Sequence changes in a minibinder against a putative DNA-protein cysteine methyltransferase

Target, a putative methylated DNA-protein cysteine methyltransferase from Gammaproteobacteria: MNDSQKIYQVLHSIPKGRLCSYGEVAKLAGLPGKARWVGKLLSQLPADSKLPWFRVINAQGKISFPPGSESHSRQLNHLIEEGSADHQGKILWRECRWC

Starting binder, 84 residues: NKKSRAQIETDDKVPLLFDFSAEELLENRGDKLNEAEVKQELENILDDLVKEFPGVSQDVREYLKEQIDVVVEAFREDKKRRAQ

Co-folded model of the target and the binder:
Amino acid sequence: MNDSQKIYQVLHSIPKGRLCSYGEVAKLAGLPGKARWVGKLLSQLPADSKLPWFRVINAQGKISFPPGSESHSRQLNHLIEEGSADHQGKILWRECRWC
Amino acid sequence: NKKSRAQIETDDKVPLLFDFSAEELLENRGDKLNEAEVKQELENILDDLVKEFPGVSQDVREYLKEQIDVVVEAFREDKKRRAQ
């Protein structure tokens, strides 16, 4: 499997309602220290991708997009729908961290 | 009062790339760096991203400057915990 396929496999494996950091995705893919490459692949996904890109957030347990941005709200809504954020928009990082 | 699609795309992309690069820095070099060096490297990451994406808005630049301090604080707390 090439490196892109390893990362896509990890993304597909993150269960509904669970969360990973970018660095954790890289480690699980067998690519420790390559978080930027993981991020580049995620940023290149098409808008209609079936991969659960929204389950990946930063190591501080926050969405990377600036608060108040439309992209922040869209990702947060995915997390609320899956139960990894509460209905007030608090991300339940400690409770839902998969790794 | 409205951002173009290109501006929105850039303003979304730069914070993502910052977080990716920051996590890579800390995983690969965090054990070898002190707090001041981590802050400088994070500032270098932001500076490089602004050069690569000169259209990124000032409000996103200011937000990421604040995020550098958040990452440095997390680094400091993690280093304290590991020293125990």

The site comprised helical target residues, including Tyr22, Gly23 and much of Ala35 to Gln44, and loop residues around Gly33, Asn58 and Phe65. The starting binder met it mainly through helix 1, with a contribution from helix 3. All structures and binding outcomes here were computed, and none was measured. Each variant was built on the current lead, initially the starting binder, and compared with it.

1. The first variant combined D12L and F20R. Binder Asp12 had packed against target Phe65 and hydrogen-bonded to Ser71, while binder Phe20 lay against target Tyr22, Arg36 and Gly39. The calculation strongly disfavored the pair and gave no reliable complex. Leucine cannot make the side-chain hydrogen bond, and the new arginine may have been repelled by target Arg36.

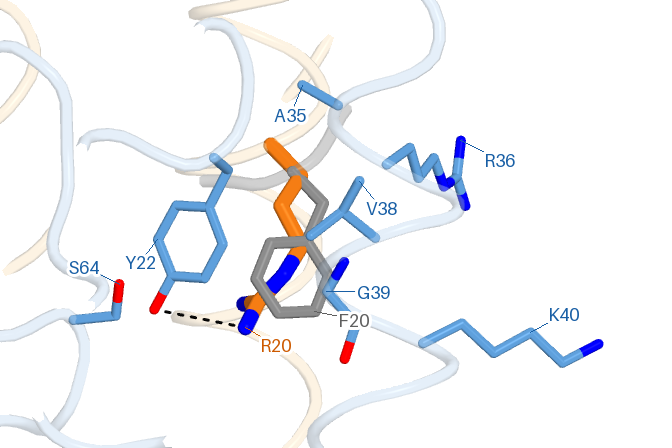
F20R near target Tyr22, Arg36 and Gly39, with the old side chain gray, the new one orange and target residues blue. Only one of the repeated predictions is pictured each time, with dashes for its possible hydrogen bonds; some don't hold up in repeat predictions, and the text doesn't count them.

2. D12Q, P15Y and D19L altered binder Asp12 again, along with Pro15, which rested on target Pro66, and Asp19, which hydrogen-bonded to target Asn58 and Ser64. Predicted affinity decreased sharply. The binder could not be placed with confidence; a bulky tyrosine or the removal of both carboxylates might have been responsible.

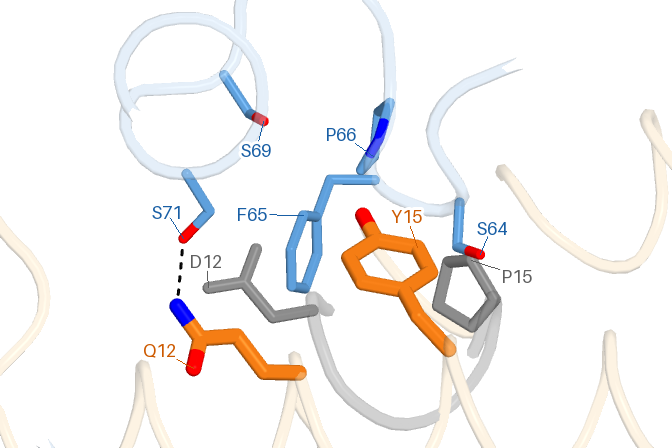
D12Q and P15Y beside target Phe65, Pro66 and Ser71.

3. S21E, E23R and E24V came next. Binder Ser21 had grazed target Arg36. Binder Glu23 had hydrogen-bonded to the target backbone at Gly23 and Ala59, and Glu24 to that at Arg36. This variant was predicted to bind far worse, and its pose was uncertain. Carboxylates suit exposed backbone NH groups, a role that arginine and valine would probably fill poorly.

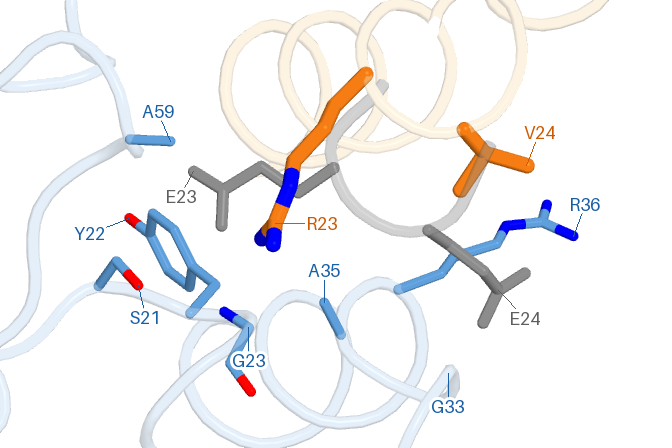
E23R and E24V with target Gly23, Arg36 and Ala59.

4. K13R replaced a binder lysine without a steady contact, and Y63M a helix 3 tyrosine lying on target Pro66 and Pro67. The variant outperformed in silico and became the current lead. Binder Arg13 hydrogen-bonded to target Ser43, and Met63 kept the Pro66 contact. Binder Gln67 and Val70 also engaged target Gln60, suggesting that the slimmer methionine let helix 3 settle differently, although neither mutation was tested alone.

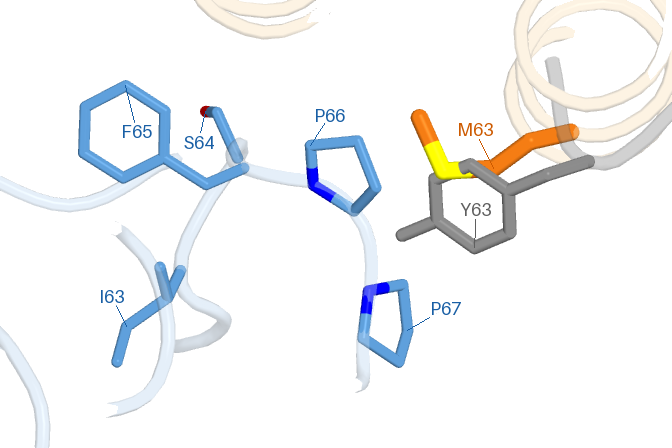
Y63M beside target Pro66 and Pro67.

5. S21T and V71A changed binder residues that only brushed the target, at Arg36 and Gln60 respectively. Together they were predicted to diminish binding. Binder Thr21 remained marginal, Ala71 had no steady partner, and Gln67 and Val70 lost their hold on target Gln60. The valine may have helped position that part of helix 3.

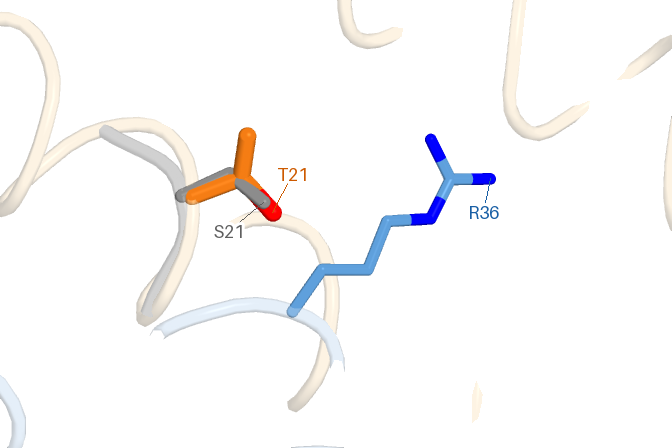
S21T near target Arg36.

6. L17P was paired with V60I. Binder Leu17 had packed against target Gly39 and Lys40, and Val60 lightly touched target Pro66. The variant underperformed badly in silico, yielding no dependable pose. Proline lacks the backbone NH needed within a helix, so distortion of helix 1 was the likelier cause.

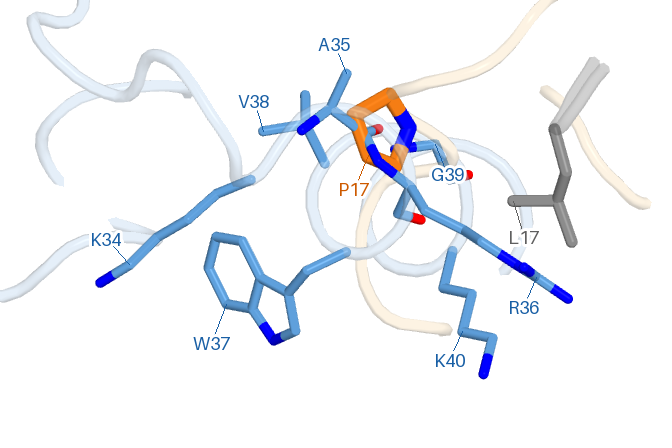
L17P, superimposed on the lead's pose, near target Gly39 and Lys40.

7. R13K, E23D and E24Q were conservative substitutions. Binder Arg13 had hydrogen-bonded to target Ser43, Glu23 to the target backbone at Tyr22, Gly23 and Ala59, and Glu24 to that from Gly33 to Ala35. Predicted affinity was essentially unchanged, and the lead was retained. Binder Lys13 only grazed target Ser43, Asp23 kept just the bond to target Gly23, and Gln24 rested on target Gly33. This thinner network did not explain the even result.

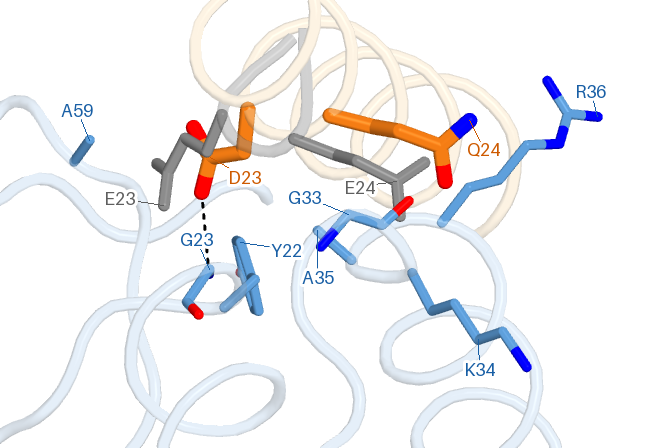
E23D and E24Q with target Gly23, Gly33 and Ala35.

8. F20L was combined with L49K and E52I in helix 2. Binder Phe20 had packed against target Tyr22, Ala35, Val38, Gly39 and Leu42. Binder Leu49 lay on target Arg36, and Glu52 formed salt bridges with Arg36 and Lys40. The calculation favored this variant, and it became the current lead. Binder Leu20 packed on target Tyr22, Ala35, Arg36 and Gly39, while binder Glu23 gained a hydrogen bond to target Ser21. The helix 2 changes looked unhelpful: Ile52 lost the salt bridges, and Lys49 placed positive charge beside target Arg36. A smaller residue 20 may have seated helix 1 well enough to compensate.

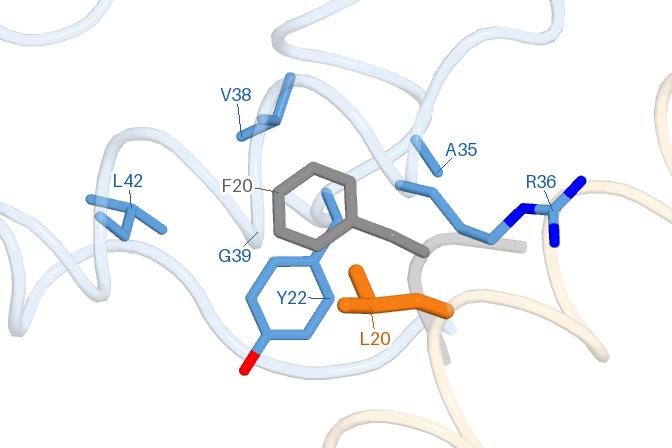
F20L among target Tyr22, Ala35, Arg36 and Gly39.

9. P15V, E23D and E27M affected binder Pro15 on target Pro66, binder Glu23, bonded to target Ser21 and Gly23, and binder Glu27, bonded to the backbone of target Gly33. Predicted affinity fell steeply, and no credible complex emerged. Since Asp23 had been tolerated in variant 7, the loss may have reflected the accompanying mutations or the altered lead.

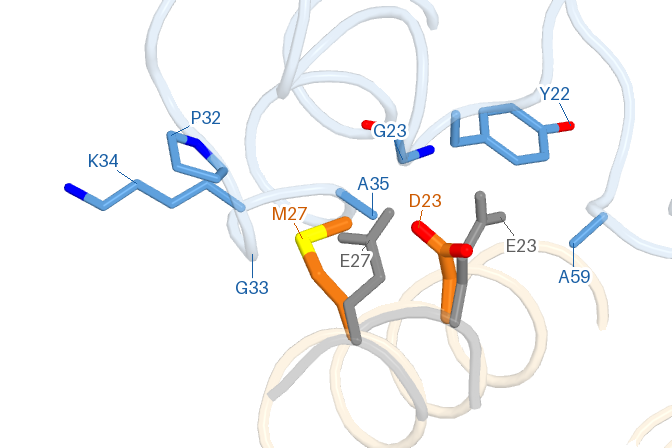
E23D and E27M, superimposed on the lead's pose, near target Gly23 and Gly33.

10. E23L and E24D were introduced with A74M. Besides the bonds of binder Glu23, these put in play the salt bridge from binder Glu24 to target Arg36, its backbone bonds at Ala35 and Arg36, and a glancing contact between binder Ala74 and target Gln60. The set was heavily disfavored by the calculation, with the pose unresolved. Leucine offers no side-chain acceptor, and the shorter aspartate may have been unable to reach its partners.

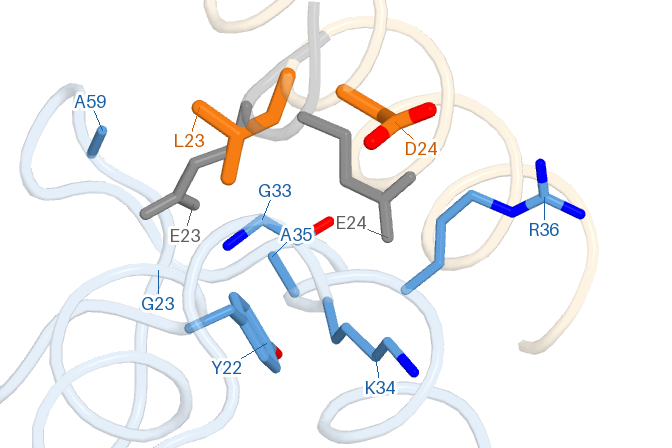
E23L and E24D with target Gly23, Ala35 and Arg36.

11. P15I enlarged the binder residue on target Pro66, while L20G removed the side chain packed against target Tyr22, Ala35, Arg36 and Gly39. The variant performed comparably in silico and was not carried forward. Binder Ile15 spread across target Ser64 to Pro66, and Gly20 made a backbone-to-backbone hydrogen bond with target Arg36. Gains at target Leu42 and Ser43 may have balanced lost packing at Asn58 and Gln60.

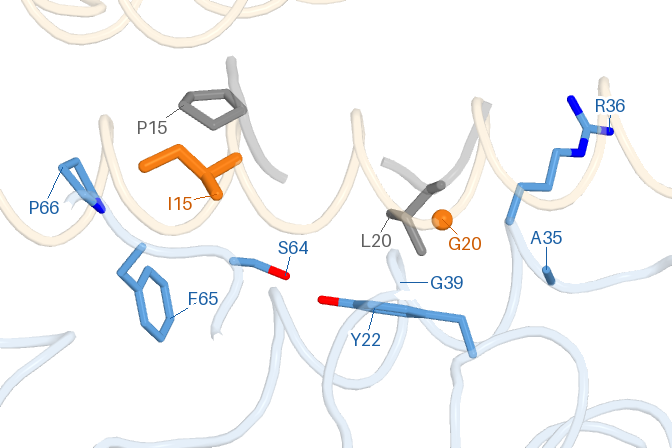
L20G and P15I with target Arg36, Gly39, Phe65 and Pro66.

12. D19N and S21L changed binder Asp19, hydrogen-bonded to target Asn58 and Ser64, and binder Ser21, at the fringe of target Arg36. They were predicted to diminish binding greatly, and no trustworthy pose was obtained. Asparagine can still hydrogen-bond, so crowding by leucine was plausible, but the two effects were not separated.

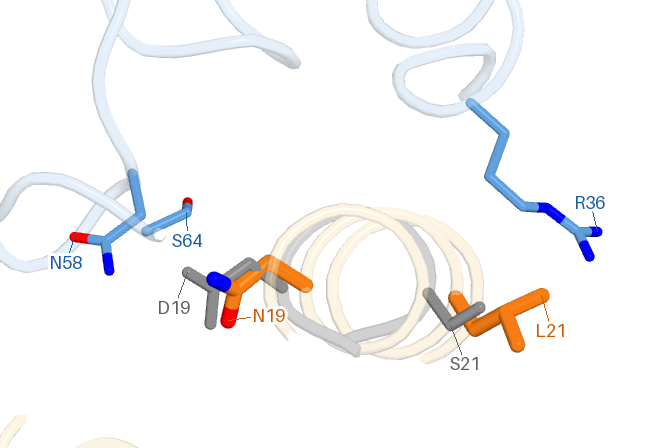
D19N and S21L, superimposed on the lead's pose, near target Arg36, Asn58 and Ser64.

13. D19A, L20G and L26V removed the binder carboxylate facing target Asn58 and Ser64, removed the leucine side chain facing target Tyr22 and Gly39, and trimmed a leucine with no steady contact. Predicted affinity increased, making this the current lead. Binder Ala19 packed on target Tyr22, Gly20 again bonded to the backbone of target Arg36, and Val26 stayed off the interface. Binder Arg13 and Leu16 gained contacts with target Ser43 and Leu42 respectively. Small residues probably allowed a close helix-to-helix approach, though Gly20 had brought no net gain in variant 11.

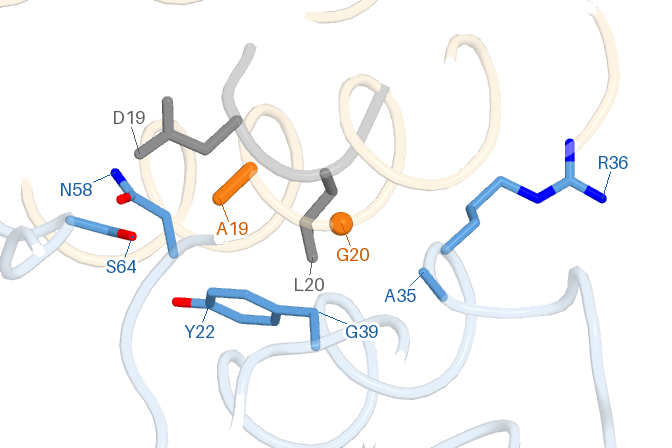
L20G and D19A with target Tyr22, Arg36, Asn58 and Ser64.

14. E23D and E24P were then tested together. Binder Glu23 had bonded to target Ser21 and the backbone of Tyr22, Gly23 and Ala59; binder Glu24 had bonded to target Ala35 and Arg36. The variant was predicted to bind much worse. Binder Asp23 lost the bonds to target Ser21 and Gly23, Pro24 merely packed on target Ala35, and binder Asn28 left target Gly33. Proline removed the salt bridge and probably also disturbed the helix.

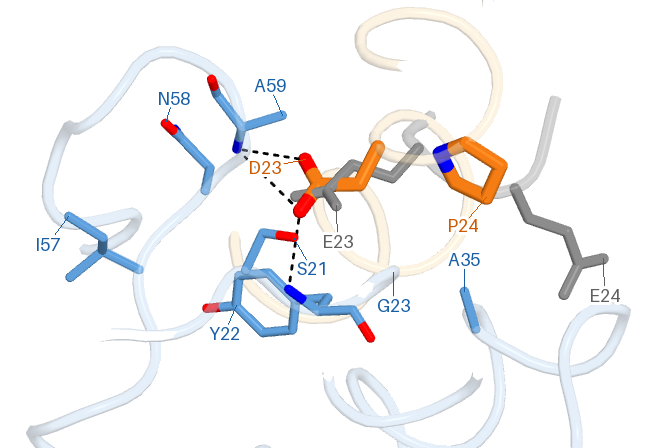
E23D and E24P with target Ser21, Gly23, Ala35 and Ala59.

15. R13Q, L17H and V71L replaced binder Arg13, bonded to the backbone of target Ser43, binder Leu17, packed on target Lys40 and Ser43, and binder Val71, at the edge of target Gln60. The variant underperformed in silico. Binder His17 hydrogen-bonded to target Ser43 and Leu71 packed on target Gln60, but Gln13 lost the backbone bond. Binder Pro15 and Val60 also left target Pro66, suggesting a less favorable seating overall.

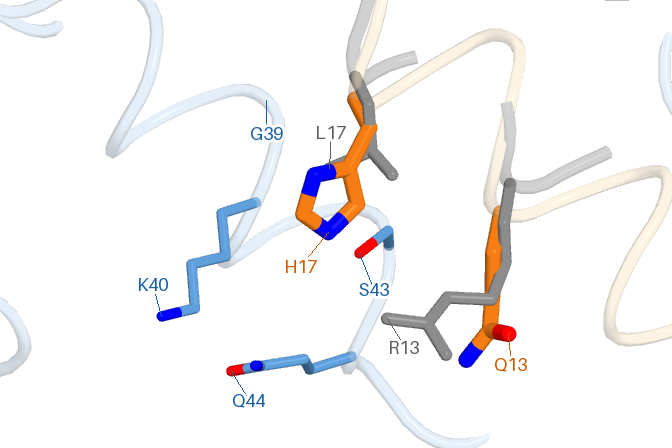
L17H and R13Q beside target Lys40 and Ser43.

16. R13K, P15T and A19D changed the binder residues touching target Ser43, Pro66 and Tyr22 respectively. The calculation showed no clear preference, so the lead stood. Binder Lys13 preserved the bond to target Ser43, Thr15 bonded to the backbone of target Ser64, and Asp19 recovered its bonds to target Asn58 and Ser64. The cost of taking these polar groups out of water may have offset the added bonds.

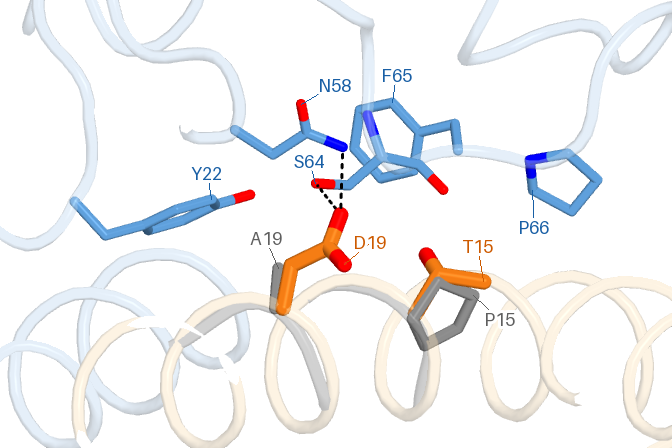
A19D and P15T with target Asn58, Ser64 and Pro66.

17. Q67R, V70S and A74S altered the helix 3 residues that respectively hydrogen-bonded to, packed on and skimmed target Gln60. Predicted affinity stayed about level, leaving the lead in place. Binder Arg67 bonded to the target backbone at Ile63 and Ser64, while Ser74 packed on target Gln60 as Ser70 receded. These contacts appeared to substitute for one another.

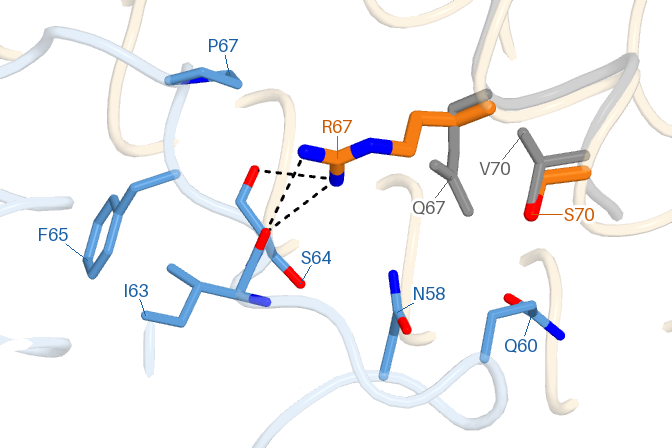
Q67R and V70S near target Gln60, Ile63 and Ser64.

18. D12S, L16Q and E23R changed binder Asp12 at target Phe65 and Ser71, binder Leu16 against target Leu42, Ser43 and Phe65, and binder Glu23 in the site formed by target Ser21 to Gly23 and Ala59. The calculation disfavored them by a wide margin and produced no reliable pose. Polar glutamine on a hydrophobic patch and charge reversal at position 23 were both plausible causes.

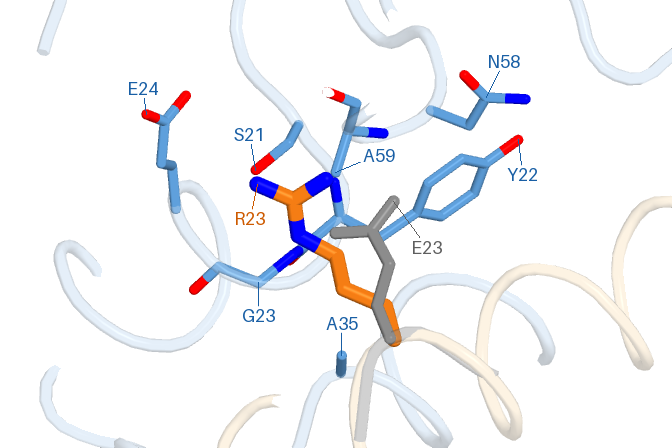
E23R, superimposed on the lead's pose, near target Ser21, Gly23 and Ala59.

Variant 13 was the best overall, with a confidently modelled interface and far better predicted binding than the start. It carried K13R, D19A, F20G, L26V, L49K, E52I and Y63M.

Final binder: NKKSRAQIETDDRVPLLFAGSAEELVENRGDKLNEAEVKQELENILDDKVKIFPGVSQDVREMLKEQIDVVVEAFREDKKRRAQ

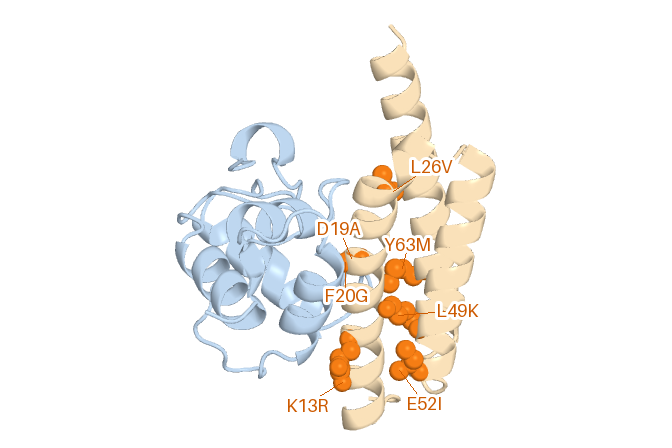
The final complex, with the target pale blue, the binder pale orange and side chains that differ from the start shown as orange spheres.

The predictions favored a helix 1 lying close to the target, with a small residue at binder position 20 facing target Arg36 and Gly39. Beside it, glutamate at 23 served target Ser21 to Gly23 and Ala59, and glutamate at 24 served target Ala35 and Arg36, although an Asp23 and Gln24 pair was tolerated in an earlier lead. Binder Leu16 and Leu17 supplied nonpolar packing around target Lys40, Leu42, Ser43 and Phe65. The favored designs also kept Asp12 by target Ser71 and a long basic residue at 13 by target Ser43. Position 19 accepted alanine or aspartate, and position 15 proline, isoleucine or threonine. On helix 3, Met63 suited target Pro66, while the residues facing target Gln60 allowed some exchange.

The calculations argued against proline at binder positions 17 or 24, arginine at 20 or 23, leucine at 23, glutamine at 16, and replacement of Asp12, Ser21 or Val71. Because every variant combined mutations, these remain inferences about individual positions.